The target is precorrin-2 dehydrogenase from Fusobacterium, possibly a single domain of it. Its binding site spans helices rich in basic residues and the adjoining strands and loops. The binder is a nanobody, and both chains are numbered sequentially, without antibody conventions. Nothing here is measured: all structures and effects on binding are computed.

Target sequence: MANKFFPVSIDLNNKNVLIIGAGKIALRKTETLLNYNCNITVITKDILEEKFLELEKNNRIKIFKNQKFEEKFLENIFLVIAATDNEVLNKNISQLCMSKNVLVNNITSKDDMNVRFASIYEKDDIQIAISANANPKKAVEIKNKIKNIFEK

Starting nanobody: QVQLVESGGGLVQPGGSLRLSCAASGITFSNNIMGWYRQAPGKQRELVARSYFGTPPDYADSVKGRFTISRDNDKSTVYLQMNSLKPEDTAVYYCNIEYGDFDSFKDLESWGQGTQVTVSS

Predicted structure:
Amino acid sequence: MANKFFPVSIDLNNKNVLIIGAGKIALRKTETLLNYNCNITVITKDILEEKFLELEKNNRIKIFKNQKFEEKFLENIFLVIAATDNEVLNKNISQLCMSKNVLVNNITSKDDMNVRFASIYEKDDIQIAISANANPKKAVEIKNKIKNIFEK
Amino acid sequence: QVQLVESGGGLVQPGGSLRLSCAASGITFSNNIMGWYRQAPGKQRELVARSYFGTPPDYADSVKGRFTISRDNDKSTVYLQMNSLKPEDTAVYYCNIEYGDFDSFKDLESWGQGTQVTVSS
């Protein structure tokens, strides 16, 4: 039986990343991506995390507010994060992206995506990515153990 | 298990200062969003300050310029420096950590037990 998700590092420099949704999980993804030199656009009907408004005001991200996702938004997008609370919507976005060979992560599914993210530990020039088969709590626990070993 | 223990509360005169600490166990800090919240008697819990890992902190309007959130990742501790304290800052102060990472699709968070701050003559 072949594994579906192959662990790699991807180059995000100057890449266009589209995030659909503006809740807690979308904010976490955004905060991490702000440490990389990528162009972040958020599309959402409702902004649930007010930090997004500050990020827009400071020109850290671009937001389309009160905006339904439409296929045209995929133009020149490298990575999509379907991060709404609507499972059916996220699935439809993910399937559309995969049909167009656009990289997509779906926060409401374990397999309905072509990109799975990892828990990340960085120290000096070392980067360790930890994946626990879509179990992020287990991945964080392992990250904590690794960090304790490296920093003791 | 992620556990949070607040300390540094107490009684202080108006205009005084306190430094709250929140020590975490069961986690080492990295890509964590952390915050201080407070609850005064008969009121709902409200955000005081929130520390991010990609952007500057947020502060409630009522504490801007007086309170500073900071963290020490090596000590797994988040701090709240409270200056120019007013009687309306009297509350139980709670620490919160969102300890998920980039692979998280759930809210992974923990709360402390709270520490009392009383600003009174």

The first design makes the change F105W in CDR3, where the binder's Phe105 rests against target Ile107, Ala134 and Pro136. Predicted binding by the variant trails that of the parent sequence. Tryptophan keeps Ile107 and Pro136, reaches target Lys110 and hydrogen-bonds to the Ala134 backbone, so the contacts do not explain the decline.

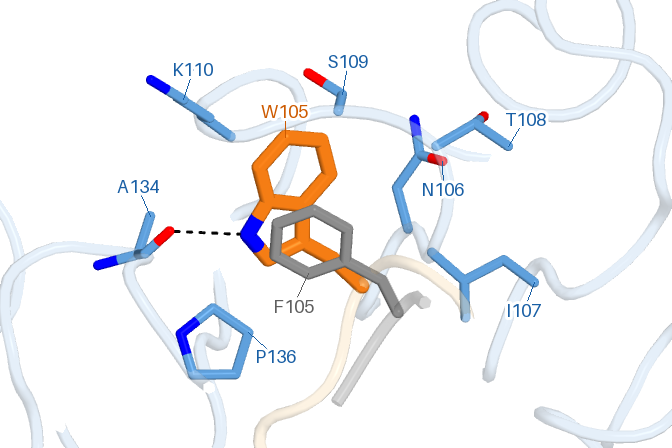
F105W near target Ile107, Lys110, Ala134 and Pro136, with the old side chain gray, the new one orange and target residues blue. The close-ups each come from a single predicted structure, whose polar contacts are dashed; the text counts only contacts that most of the models share.

R50S+D103G+F105N replaces that same phenylalanine, along with CDR2 Arg50, which pairs with target Glu49, and CDR3 Asp103, which lies against target Phe117 to Ser119 and Pro136. Together, the changes appear to disfavor predicted binding strongly. No reliable complex emerges; losing a salt bridge and packing at once may be responsible.

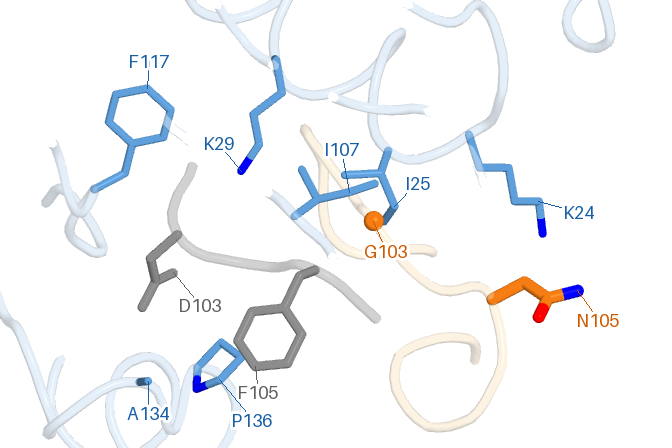
D103G+F105N, overlaid on the parent's pose, near target Ile107, Phe117 and Pro136.

In I33A+Y99H+D101I, CDR1 Ile33 and CDR3 Tyr99 only graze the target, whereas CDR3 Asp101 hydrogen-bonds to target Ser119 and the Ile120 backbone and pairs with Lys143. With these changes, the binder is predicted to bind far less tightly. Its placement becomes uncertain. Isoleucine cannot replace the aspartate's polar bonds, a possible but unisolated cause.

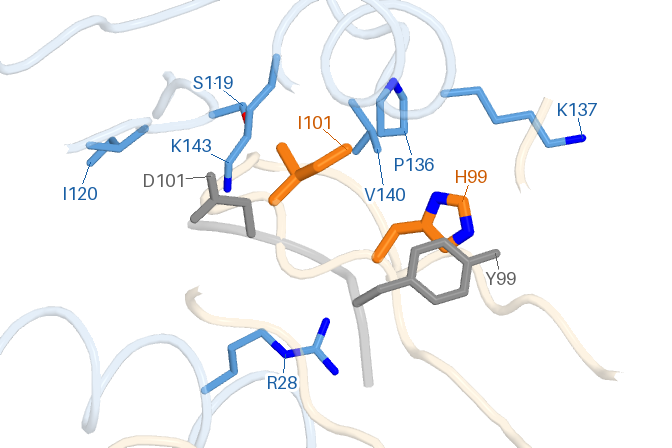
D101I+Y99H near target Ser119, Ile120, Val140 and Lys143.

T55S removes a methyl group from CDR2 Thr55, which hydrogen-bonds to target Glu31 and Lys51 and packs against both and Leu55. The modelled interface is plausibly more stable, and the change is carried forward. Serine keeps the bonds to Glu31 while giving up the other contacts, and the backbone of binder Phe53 gains a bond to target Asn35. The smaller residue may let the loop settle more comfortably.

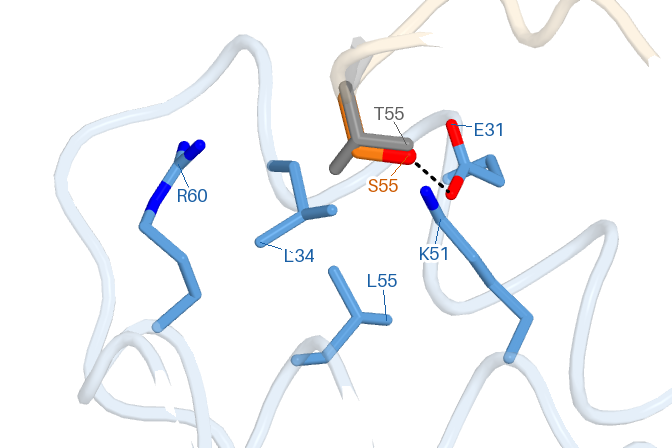
T55S near target Glu31, Lys51 and Leu55.

G100H adds a side chain to CDR3 Gly100, which just brushes target Arg28. Predicted binding falls far behind that of the parent sequence. The model finds no convincing arrangement, perhaps because the loop needs glycine's small size or backbone freedom.

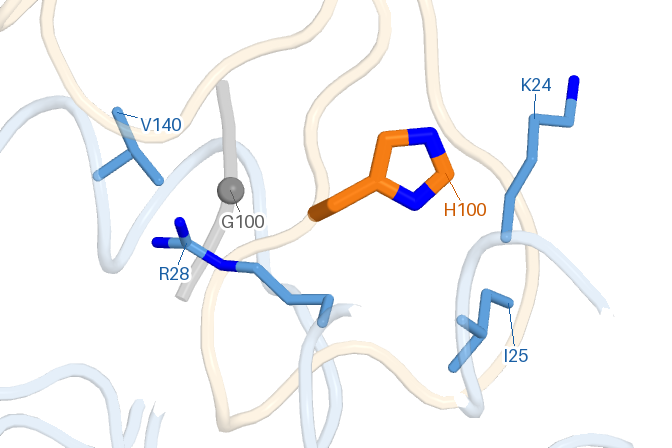
G100H near target Lys24, Ile25 and Arg28.

F53D alters CDR2 Phe53, which lies across target Arg28, Glu31 and Thr32. Taken on its own, it appears strongly unfavorable to predicted binding. No dependable pose results. Aspartate probably forfeits the ring's broad packing while bringing negative charge close to Glu31.

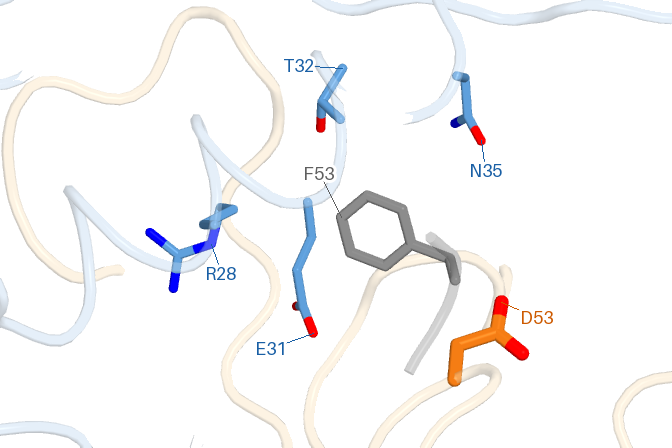
F53D near target Arg28, Glu31 and Thr32.

F102N replaces CDR3 Phe102, which contacts target Lys29, Thr32, Leu33 and Phe117. With it, the binder is expected to bind more tightly, and it joins T55S in the parent sequence. Asparagine retains the backbone bond to Lys29 and the packing on Thr32 and Phe117, and adds a hydrogen bond to Thr32. An amide may suit this partly polar spot better than a ring, although contacts also shift elsewhere.

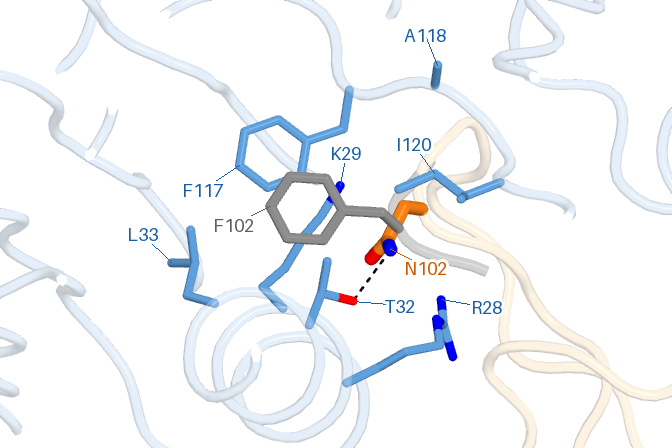
F102N near target Lys29, Thr32, Leu33 and Phe117.

R50G+Y99V+G100A affects the binder's salt bridge to target Glu49, its slight contact with Val140 and its backbone bond to Arg28, respectively. The modelled interface is plausibly much less stable. The complex is poorly defined, and either the lost charge or crowding at binder position 100 could contribute.

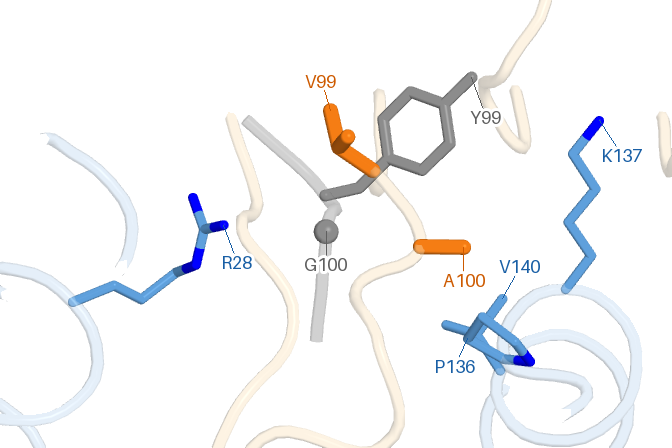
G100A+Y99V near target Arg28 and Val140.

In Y52S+G54L+S104F, CDR2 Tyr52 leans on target Glu31 and Lys51, the CDR2 Gly54 backbone bonds to Glu31, and CDR3 Ser104 touches target Pro136. The variant's computed binding trails the parent's by a wide margin. No trustworthy pose remains, possibly because a packing ring disappears while two small residues become bulky.

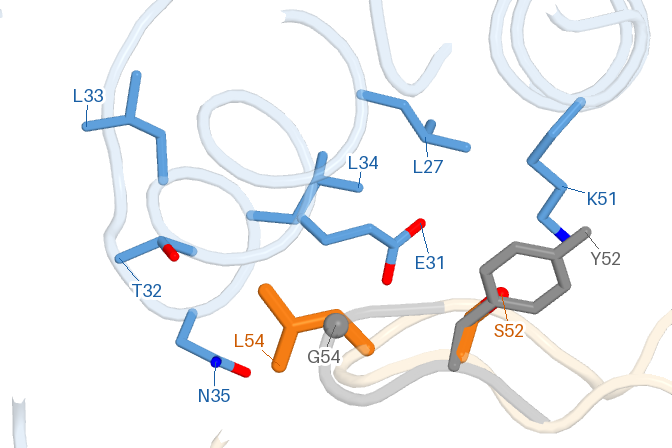
G54L+Y52S, overlaid on the parent's pose, near target Glu31 and Lys51.

F105N is next made alone, with binder Phe105 now against target Ile107, Lys110 and Ala134. By itself, it appears to disfavor predicted binding heavily. The binder has no secure placement, suggesting that in this parent the amide cannot make up for the ring's packing.

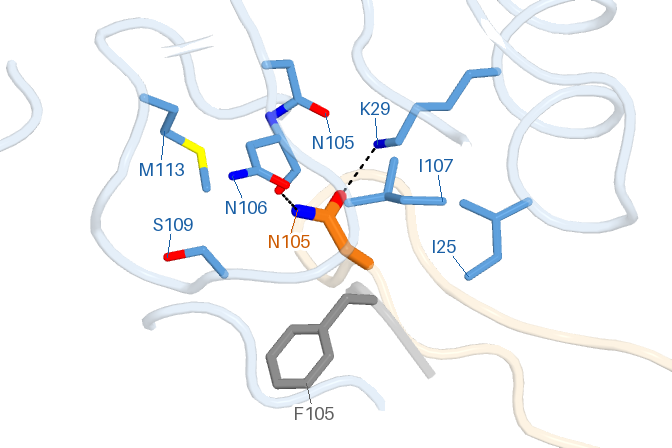
F105N near target Ile25, Lys29 and Ile107.

S30D+R50W+G54S changes CDR1 Ser30, hydrogen-bonded to target Lys143, together with the CDR2 residues that hold target Glu49 and Glu31. The binder is predicted to bind much less tightly. No clear pose is found. Aspartate might complement Lys143, but tryptophan cannot form the Glu49 salt bridge, and the individual effects are inseparable.

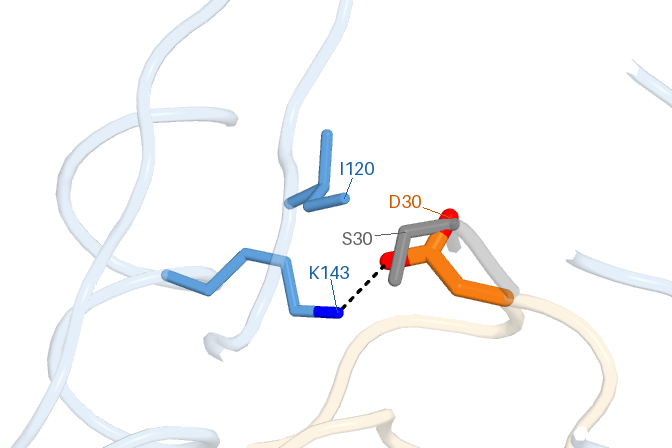
S30D near target Ile120 and Lys143.

P56K replaces CDR2 Pro56, whose backbone bonds to target Lys51. The computed interface is plausibly far less stable. The chains adopt no reliable arrangement; lysine may both loosen a loop braced by proline and repel Lys51.

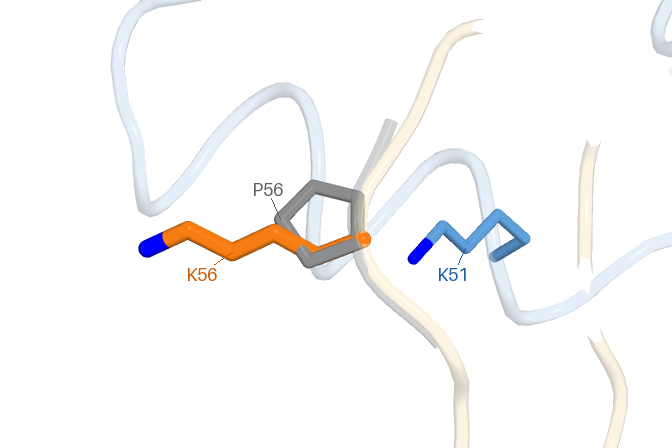
P56K, overlaid on the parent's pose, beside target Lys51.

In I27T+G100W+D107Y, CDR1 Ile27 grazes target Val140 and Asn144, the CDR3 Gly100 backbone bonds to target Arg28, and CDR3 Asp107 forms salt bridges with target Lys24 and Arg28. Predicted binding lags far behind the parent's. The pose is unresolved. Tryptophan at binder position 100 is a suspect, since histidine there is damaging by itself.

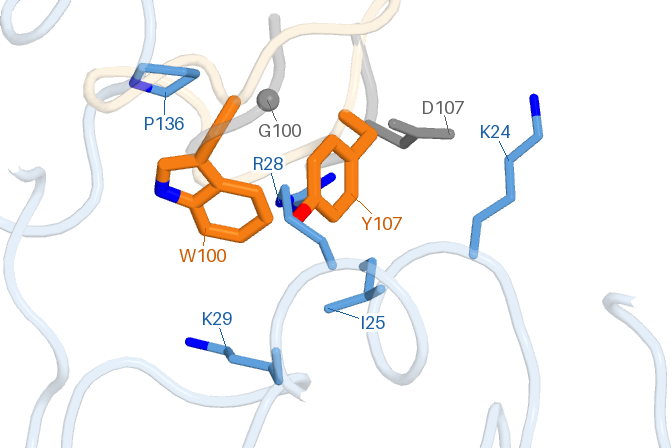
D107Y+G100W, overlaid on the parent's pose, near target Lys24, Ile25 and Arg28.

N31T+G54N+S104T alters CDR1 Asn31, in light contact with target Arg28, Thr32 and Ile120, as well as the glycine bonded to target Glu31 and the serine on target Pro136. Jointly, the changes appear to disfavor predicted binding. Binder Thr31 and Asn54 add bonds to Arg28 and Glu31, but Thr104 makes only glancing contact and binder Ser30 loses its bond to target Lys143. Such losses may outweigh the gains.

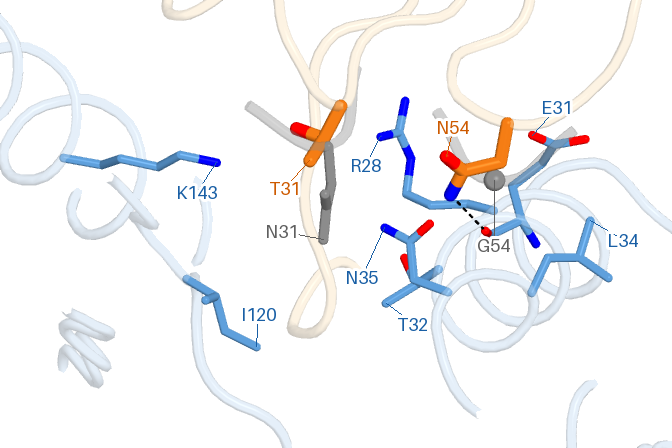
G54N+N31T near target Arg28, Glu31 and Thr32.

D58T+F105N+D107I replaces CDR2 Asp58, paired with target Lys51 but near the like-charged Glu54; CDR3 Phe105, against target Ile107, Lys110 and Ala134; and CDR3 Asp107, paired with target Lys24 and Arg28. With these changes, the binder is predicted to bind more tightly, and all are kept. Binder Thr58 packs on Lys51 without the nearby repulsion. Binder Asn105 contacts target Ile25 and Ile107 and hydrogen-bonds to Lys29, while the binder's new Ile107 lies against target Lys24, Ile25 and Arg28. Because F105N alone fares badly, its acceptance probably depends on a companion change, perhaps the isoleucine supplying nonpolar contact nearby.

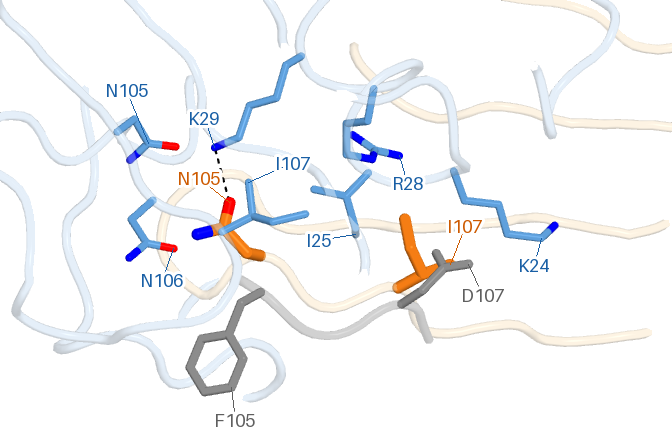
F105N+D107I near target Lys24, Ile25, Arg28 and Lys29.

The best design overall is T55S+D58T+F102N+F105N+D107I, with a confidently modelled interface and predicted binding far better than the starting nanobody's.

Final sequence: QVQLVESGGGLVQPGGSLRLSCAASGITFSNNIMGWYRQAPGKQRELVARSYFGSPPTYADSVKGRFTISRDNDKSTVYLQMNSLKPEDTAVYYCNIEYGDNDSNKILESWGQGTQVTVSS

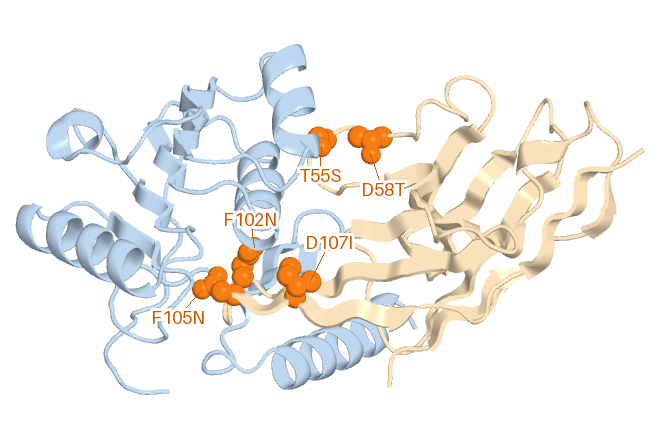
The final complex, target pale blue and binder pale orange, with side chains that differ from the start as orange spheres.

The predictions favor a binder that grips the target helix bearing Arg28 to Thr32 with both CDR2 and CDR3, while the CDR1 backbone bonds to target Asn144. In CDR2, they favor an aromatic ring at 53, serine at 55 for target Glu31, and proline at 56. Arg50, Tyr52 and Gly54 seem worth keeping, though they are changed only in combinations. In CDR3, they favor glycine at 100 and a small amide at 102 facing target Thr32, with Asp101 and Asp103 retained as polar anchors. Asparagine at binder position 105 is favored only in the company of Thr58 and Ile107; otherwise phenylalanine is preferred. Bulk at 100, an acid at 53, lysine at 56 and tryptophan at 105 are best avoided. Despite the site's many basic residues, the best design gives up two aspartates, suggesting that close fit can matter more than added salt bridges.